# Tuning a nanobody against tubulin-specific chaperone A

The target is tubulin-specific chaperone A from Saccharomycetales: MPPSTLEIKVNAIKRLTKERGIYAQEVKDQQAQVQALKDQDADVYEIKKQEEVLEEGQRMIPELEDKIATHRQALKEYLETYSGDEDVTEAKELVA

The starting binder is a 125-residue nanobody: QVQLQESGGGTVQPGGSLKLSCSAAPEFDLRMFSMGWFRQAPGQEREFVAGILAVGGDTYYADSVKGRFTISRDNAMNAVYLQMNSVKAEDTAVYYCAARTLFKKEFVESEMLYWGQGTQVTVSS

Predicted structure:
């Protein structure tokens, strides 16, 4: 049975929120790795490479936040005119 | 539910070529994931084949496919591909695409967050 529009919207927000947490931790871990390389006086080229990887990954965090905000707004608008019989409790909590 | 879809599987002669695709709906942005291909032959454990990092675009290959297979991505099509050249009988397997997070360099099955359903590749003369 295919998911409803409500289910699709709710699940997208939950997925993106879970991913945000994972990505945030990975950025922290990469920051620590870069600092460890500097503390070890590792090859300057390797340090520069890992700093560029970190910066690229850091840029993805605001993109993910923007996706979450967009999906939350879309769900909020969808709920304003929702007239179905599905349980909307979780959906309302996500946009509160 | 995230839905990765593999396609392009089929039968190919030894020494031939085949291109597999893995795609997702636009709301599942593959640019945000490191992507991998795994395969499972009958009676075997699923094994890593190829991976491409989300950040930096570095690629990694199992030794058994180096020089013969190429992984790539097309952000405009929201897709990842596996070009299989010079295929051998031992390449016969179900091929799966899978997604994981940004920075980890190792493509370990237990670290993958999302999996496709698989596509069969059969190398036969």
């Amino acid at each position: 049975m295919p998911p409803s529009t409500l289910e699709i919207k709710v699940n997208a927000i939950k997925r993106l929120t879970k991913e945000r947490g994972i990505y945030a931790q990975e950025v922290k871990d990469q920051q620590a790795q870069v600092q460890a390389l500097k503390d070890q006086d590792a090859d300057v080229y390797e340090i520069k490479k890992q700093e560029e990887v970190l910066e690229e990954g850091q840029r993805m965090i605001p993109e993910l936040e923007d996706k979450i905000a967009t999906h939350r707004q879309a769900l909020k608008e969808y709920l304003e005119t929702y007239s179905g019989d599905e349980d909307v409790t979780e959906a309302k909590e996500l946009v509160a | 539910q995230v839905q990765l879809q593999e396609s392009g599987g089929g039968t190919v002669q030894p020494g031939g070529s085949l291109k597999l695709s893995c795609s997702a709906a636009p709301e599942f942005d593959l640019r945000m994931f490191s992507m991998g291909w795994f395969r499972q032959a009958p009676g075997q454990e699923r094994e890593f084949v190829a991976g491409i990092l989300a950040v930096g675009g570095d690629t990694y290959y199992a030794d058994s496919v180096k020089g013969r297979f190429t992984i790539s991505r097309d952000n405009a099509m929201n897709a990842v591909y596996l070009q299989m050249n010079s295929v051998k009988a031992e390449d016969t397997a179900v091929y799966y695409c899978a997604a994981r997070t940004l920075f980890k360099k190792e493509f370990v099955e237990s670290e993958m967050l999302y999996w496709g359903q698989g596509t069969q590749v059969t190398v036969s003369s």

The site is largely helical. Charged target residues such as R15, E19, E26 and K67 lie among the greasier I22, Y23, V27 and M60, and the binder meets them with its three loops, CDR1, CDR2 and CDR3. Numbering runs sequentially along each chain, not by an antibody scheme. All structures and binding effects here are computed, not measured.

## CDR3 and CDR1 along the helices

Trial 1 makes two CDR3 swaps, L to F at position 102 and L to D at position 113, and predicted binding falls sharply. L102 lies against target Y23 and M60, and L113 against target I22, but the variant has no reliable pose. Extra bulk at one spot or a charge beside a hydrocarbon at the other could be responsible.

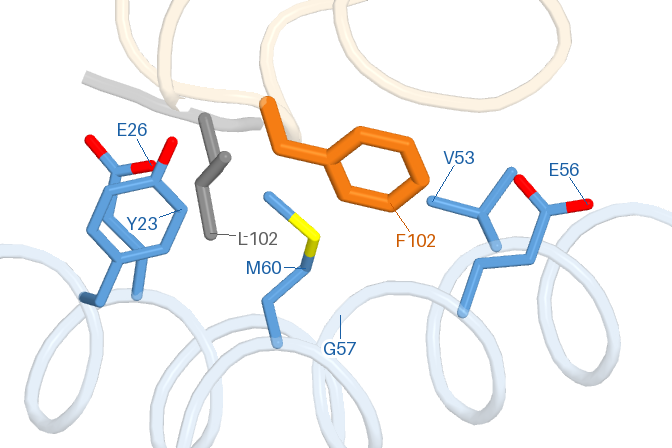
L to F at position 102 near target Y23, E26 and M60, with the old side chain gray, the new one orange and target residues blue. Dashes in these pictures mark polar contacts in a single prediction; the text follows the consensus of the predictions, so the two can differ.

In trial 2, swap F to V at position 28 in CDR1 and the binder is expected to bind much like the best design so far, still the starting one. The ring rests on target R15, whereas valine only grazes it. That contact seems to add little here, and F28 stays.

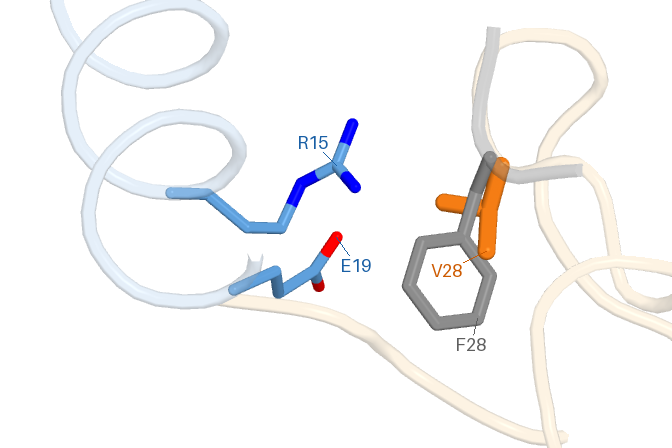
F to V at position 28, with target R15 and E19.

Trial 3 pairs S to N at position 34 in CDR1 with V to I at position 108 in CDR3. With both in place, the binder is predicted to outbind the best design so far, and both carry forward. Neither position holds a steady target contact before or after, so any effect is presumably indirect. Binder Q3 takes over from E27 in hydrogen bonding to target R15, and binder M32 reaches target L64, while F33 and V55 each loosen a contact.

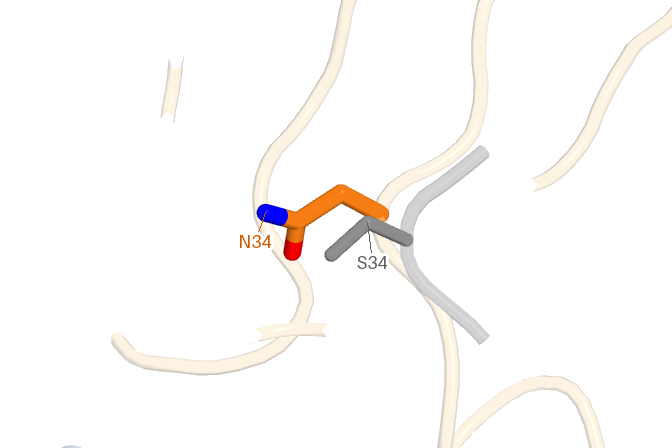
S to N at position 34, with no target residue close enough to draw.

Trial 4 tries Y to N at position 114 in CDR3, and the computed result is far worse than the best design so far. Tyrosine lays its ring against target R15 and E19 and hydrogen bonds to E19. Asparagine keeps none of this, probably because it lacks both the reach and the broad face. A new hydrogen bond from binder Q1 to target R15 does not compensate.

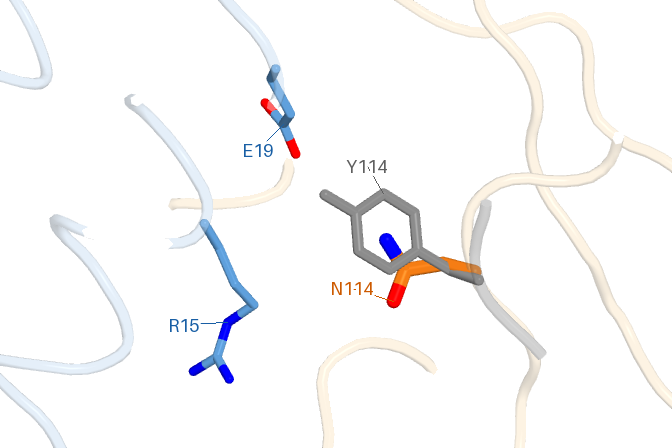
Y to N at position 114, with target R15 and E19.

Trial 5 combines F to S at position 33 in CDR1 with L to F at position 113. Per the model, binding moves steeply downward. Serine gives up a faint touch on target E19 and Y23, while F113 still meets target I22. The larger changes lie elsewhere: binder D29 loses its salt bridge to target K67, and binder M32 leaves target Y23. F33 may help shape CDR1, though neither swap is tested alone.

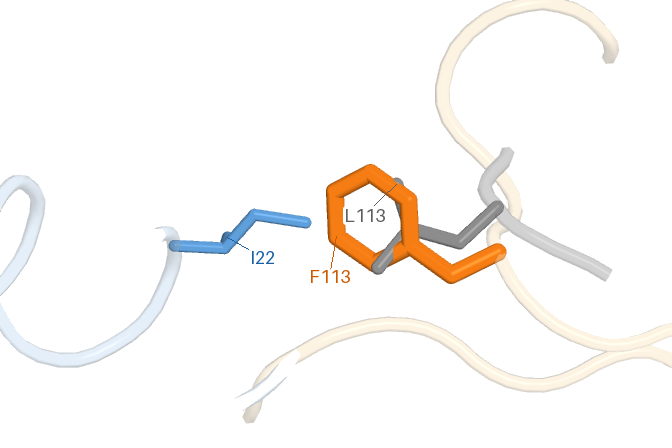
L to F at position 113, with target I22.

Trial 6, M to V at position 32 in CDR1, greatly impairs predicted binding. Methionine spans target Y23, M60 and L64, and its backbone hydrogen bonds to Y23. Valine keeps only M60, and the salt bridge from binder D29 to target K67 also goes. This patch appears to need a long, flexible hydrophobic chain, which a short branched one cannot replace.

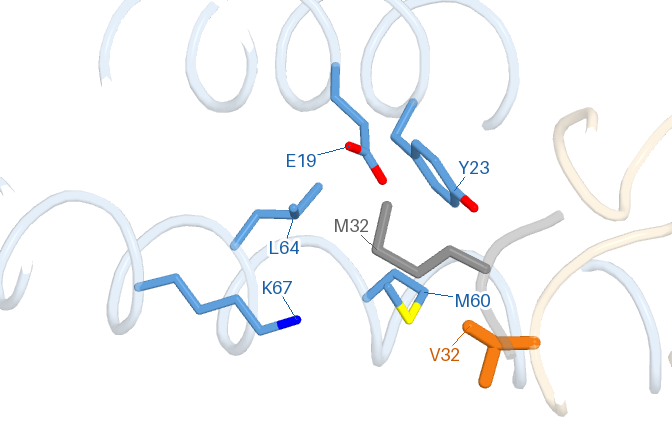
M to V at position 32, with target Y23, M60 and L64.

In trial 7, swap F to G at position 103 and Y to K at position 114, both in CDR3, and the binder ends up far weaker in the prediction. F103 covers target Y23, E26, V27, Q30 and G57, a surface glycine has no side chain to fill. Lysine could pair with target E19 but might be repelled by R15. The model finds no dependable pose in which to check either idea.

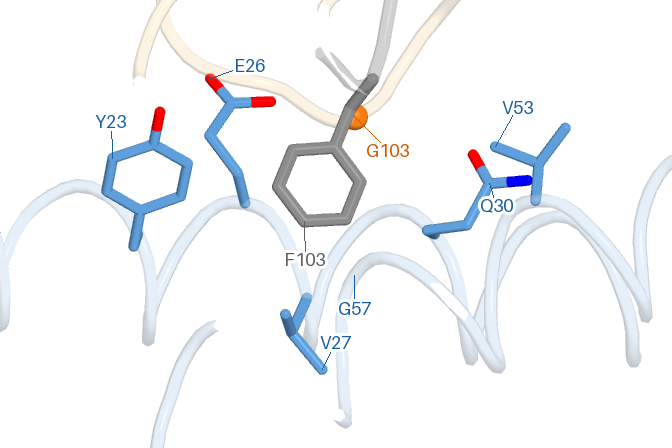
F to G at position 103, with target Y23, E26, V27 and Q30.

Trial 8 brings F to L at position 33 and Y to D at position 114. With these in place, the binder is expected to fall far short of the best design so far, and its placement is uncertain. F33 only brushes the target, whereas aspartate would trade Y114's hydrogen bond for a like charge near target E19. Given trial 4, losing the tyrosine is the likelier cause.

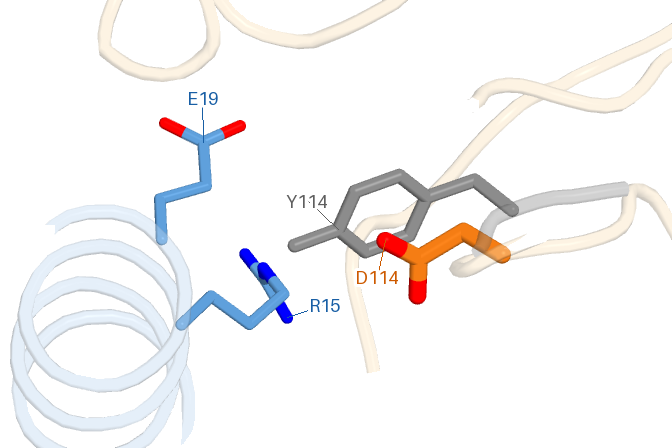
Y to D at position 114, with target R15 and E19.

## The edge around target K49 and Q50

Trial 9 tests K to Q at position 105 in CDR3, and the computed comparison comes out better, making this the best design so far. Lysine has no steady partner, while glutamine hydrogen bonds to target Q50. A neutral amide can both donate and accept hydrogen bonds, and it may also sit more comfortably than a positive charge near target K49.

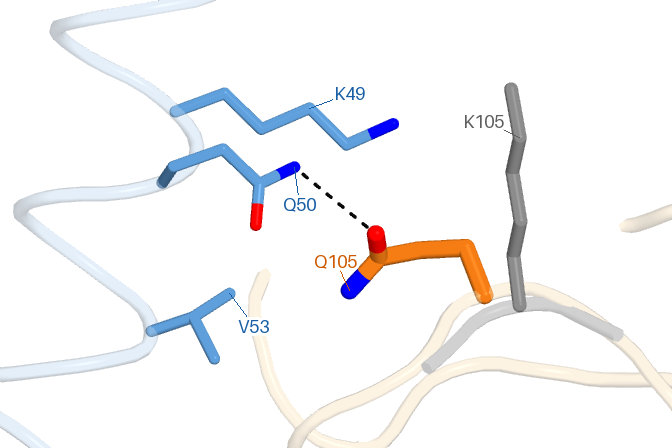
K to Q at position 105, with target K49, Q50 and V53.

Trial 10 makes the swap D to W at position 58 in CDR2. Per the model, binding moves downward, so D58 stays. Aspartate forms a salt bridge with target K49, whereas tryptophan merely leans on that lysine, and binder Q1 also loses a hydrogen bond to target N11. Complementary charge seems worth more at this edge than added surface.

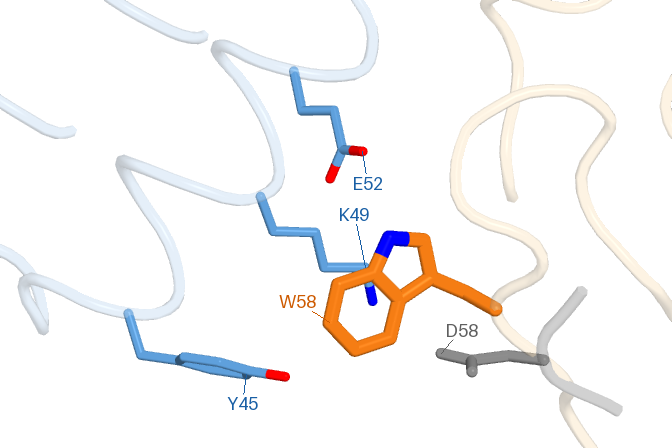
D to W at position 58, with target Y45, K49 and E52.

Trial 11 joins T to P at position 59 in CDR2 with E to R at position 106 in CDR3, and the pair improves predicted binding. Both enter the best design so far. Neither position steadily touches the target in either form, so contacts do not explain the gain. Proline might stiffen its loop and arginine might suit the acidic site, but the trial cannot separate them.

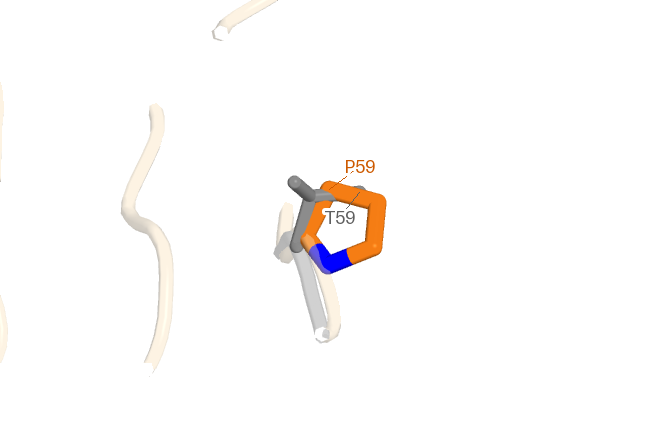
T to P at position 59, with no target residue near enough to draw.

## The flanks of the site

In trial 12, swap F to L at position 28 and V to N at position 55, and the modelled binder ends up much weaker, with no settled pose. F28 meets target R15, while V55 in CDR2 nestles against target E52, V53 and E56. Since position 28 tolerated valine earlier, suspicion leans toward the polar asparagine at a packing contact.

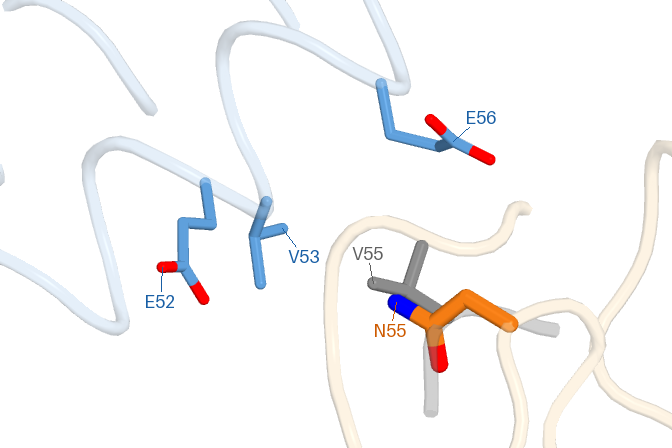
V to N at position 55, with target E52, V53 and E56.

Trial 13 introduces L to I at position 113 and Y to P at position 114. With both in place, the binder is predicted to trail the best design so far by a wide margin, and no trustworthy pose emerges. Isoleucine keeps the greasy character that faces target I22. Proline removes the ring and hydroxyl that engage target R15 and E19 and constrains the backbone, making it the stronger suspect.

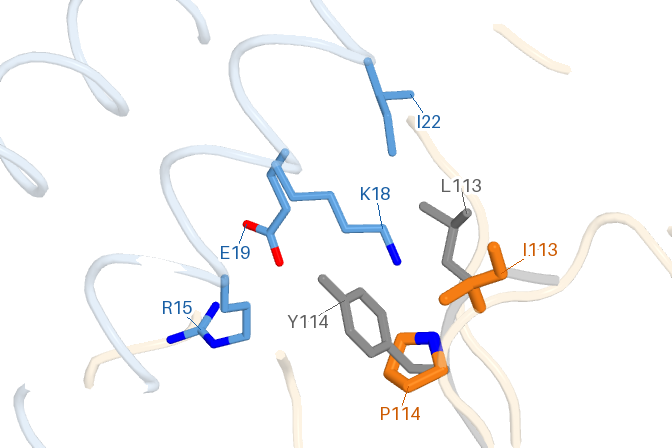
Y to P at position 114 and L to I at position 113, laid onto the earlier design's pose, with target R15, E19 and I22.

## The surface around target Y23 and E26

Trial 14 tries L to Y at position 102 and F to Y at position 103, and the computed result is far worse. L102 now sits against target Y23 and E56, with a backbone hydrogen bond to Y23, and F103 covers the surface around target V27. The tyrosines may crowd this area or bury hydroxyls without partners, but the variant's pose is too uncertain to tell.

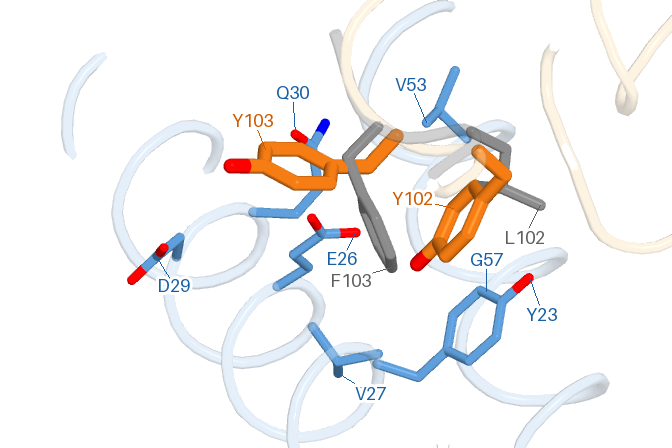
F to Y at position 103 and L to Y at position 102, with target Y23, E26, V27 and Q30.

Trial 15 swaps R to V at position 100 in CDR3. Per the model, binding moves neither up nor down, and R100 stays. Arginine only skims target E26, and valine makes no lasting contact. Elsewhere, binder Y60 gains a hydrogen bond to target K49 while binder M32 loses its packing against target Y23. Having an opposite charge nearby does not seem to make this arginine important.

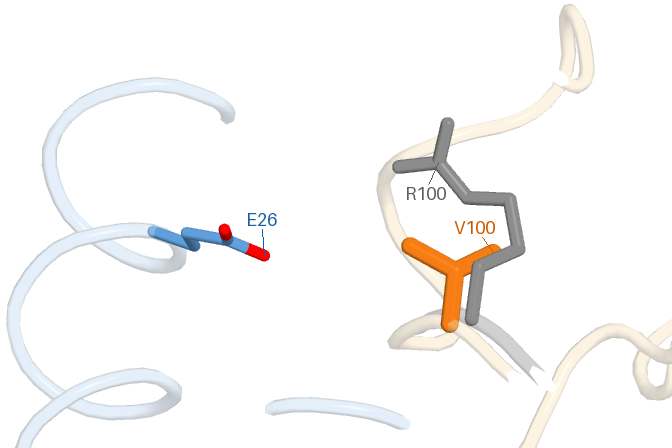
R to V at position 100, with target E26.

Trial 16 pairs L to K at position 102 with Y to F at position 114, which severely impairs predicted binding and leaves no credible pose. Lysine puts a charge where leucine meets target Y23, although target E56 is close by. Phenylalanine keeps the ring but cannot hydrogen bond to target E19. Either could matter, so the hydroxyl's own value remains unknown.

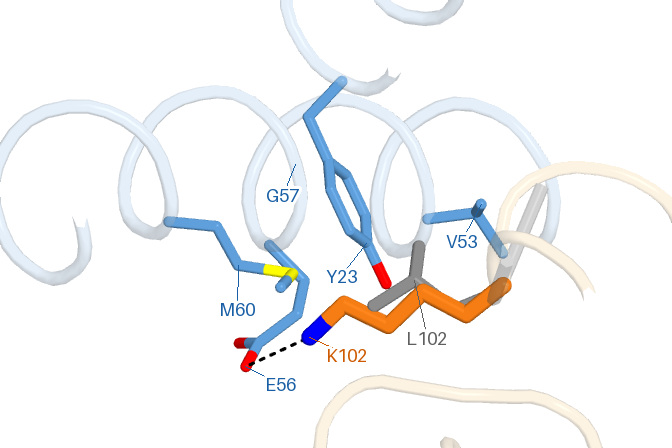
L to K at position 102, with target Y23, E56 and M60.

In trial 17, swap M to Y at position 32 and L to N at position 102, and the binder is expected to end up far weaker. Tyrosine contacts target E56 and M60 but lets go of Y23 and L64. Asparagine also leaves target Y23, hydrogen bonding to the backbone of target V53 instead. New salt bridges from binder D58 and R100 apparently cannot make up for the lost packing.

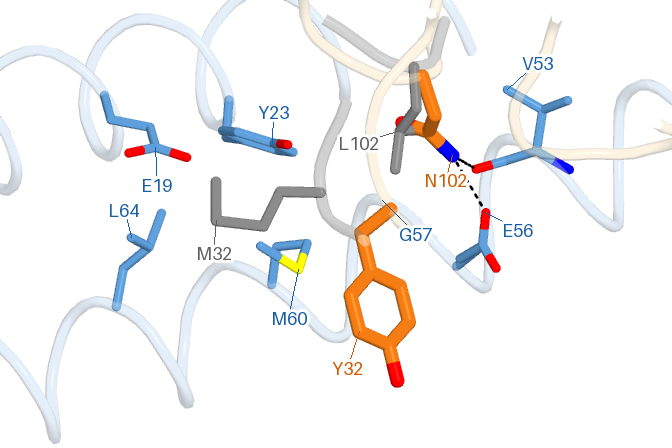
M to Y at position 32 and L to N at position 102, with target Y23, V53, M60 and L64.

Trial 18 combines L to M at position 102 with Y to D at position 114. With these in place, the modelled binder greatly underperforms the best design so far. Methionine preserves the packing against target Y23 and E56 and adds G57, though the backbone hydrogen bond goes. Aspartate loses hold of target R15 and E19, echoing trial 4 and pointing toward position 114.

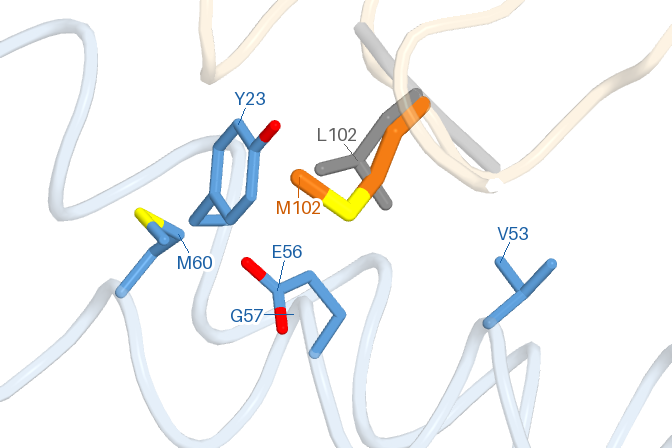
L to M at position 102, with target Y23, E56 and G57.

Trial 19 tests M to F at position 32 with F to Y at position 103, and the computed outcome is far worse, without a reliable pose. A rigid ring may fit poorly where methionine threads among target Y23, M60 and L64. The added hydroxyl may likewise lack room near target V27 and G57, and the blame cannot be divided.

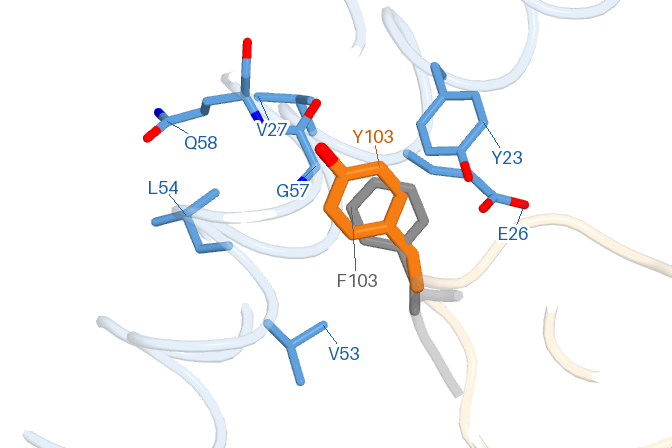
F to Y at position 103, with target Y23, V27 and G57.

## The whole interface

The overall best is the design from trial 11: QVQLQESGGGTVQPGGSLKLSCSAAPEFDLRMFNMGWFRQAPGQEREFVAGILAVGGDPYYADSVKGRFTISRDNAMNAVYLQMNSVKAEDTAVYYCAARTLFKQRFIESEMLYWGQGTQVTVSS

It carries S to N at position 34, T to P at position 59, K to Q at position 105, E to R at position 106 and V to I at position 108. It is predicted to bind far better than the starting design, with a confidently modelled interface.

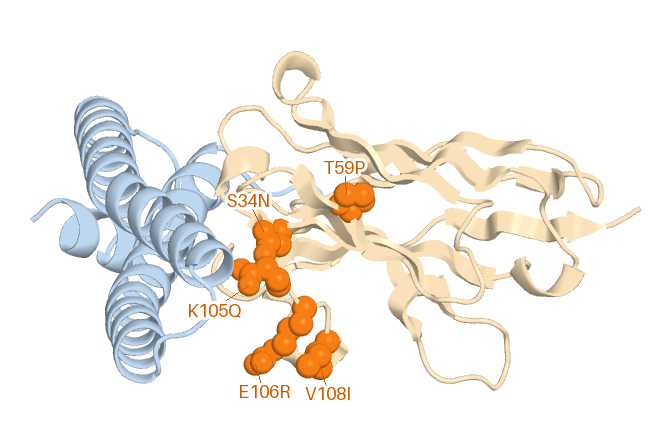
The final complex, with the target pale blue, the binder pale orange and side chains that differ from the start as orange spheres.

The predictions favor keeping two binder anchors, each supported by a single swap: flexible, hydrophobic M32 across target Y23, M60 and L64, and aromatic, hydrogen-bonding Y114 against target R15 and E19. They also favor the nonpolar side chains of binder L102 and F103 around target Y23, L113 at target I22 and V55 at target V53, although these were only changed in pairs.

At the edge, they favor a neutral amide at binder position 105 for target Q50 and an acid at position 58 near target K49, while positions 28 and 100 tolerate valine. The gains all come from positions that previously had no steady target contact. The changes to avoid are shortening the anchors and, more tentatively, adding charge, polarity or bulky rings where the binder's hydrophobic side chains already fit.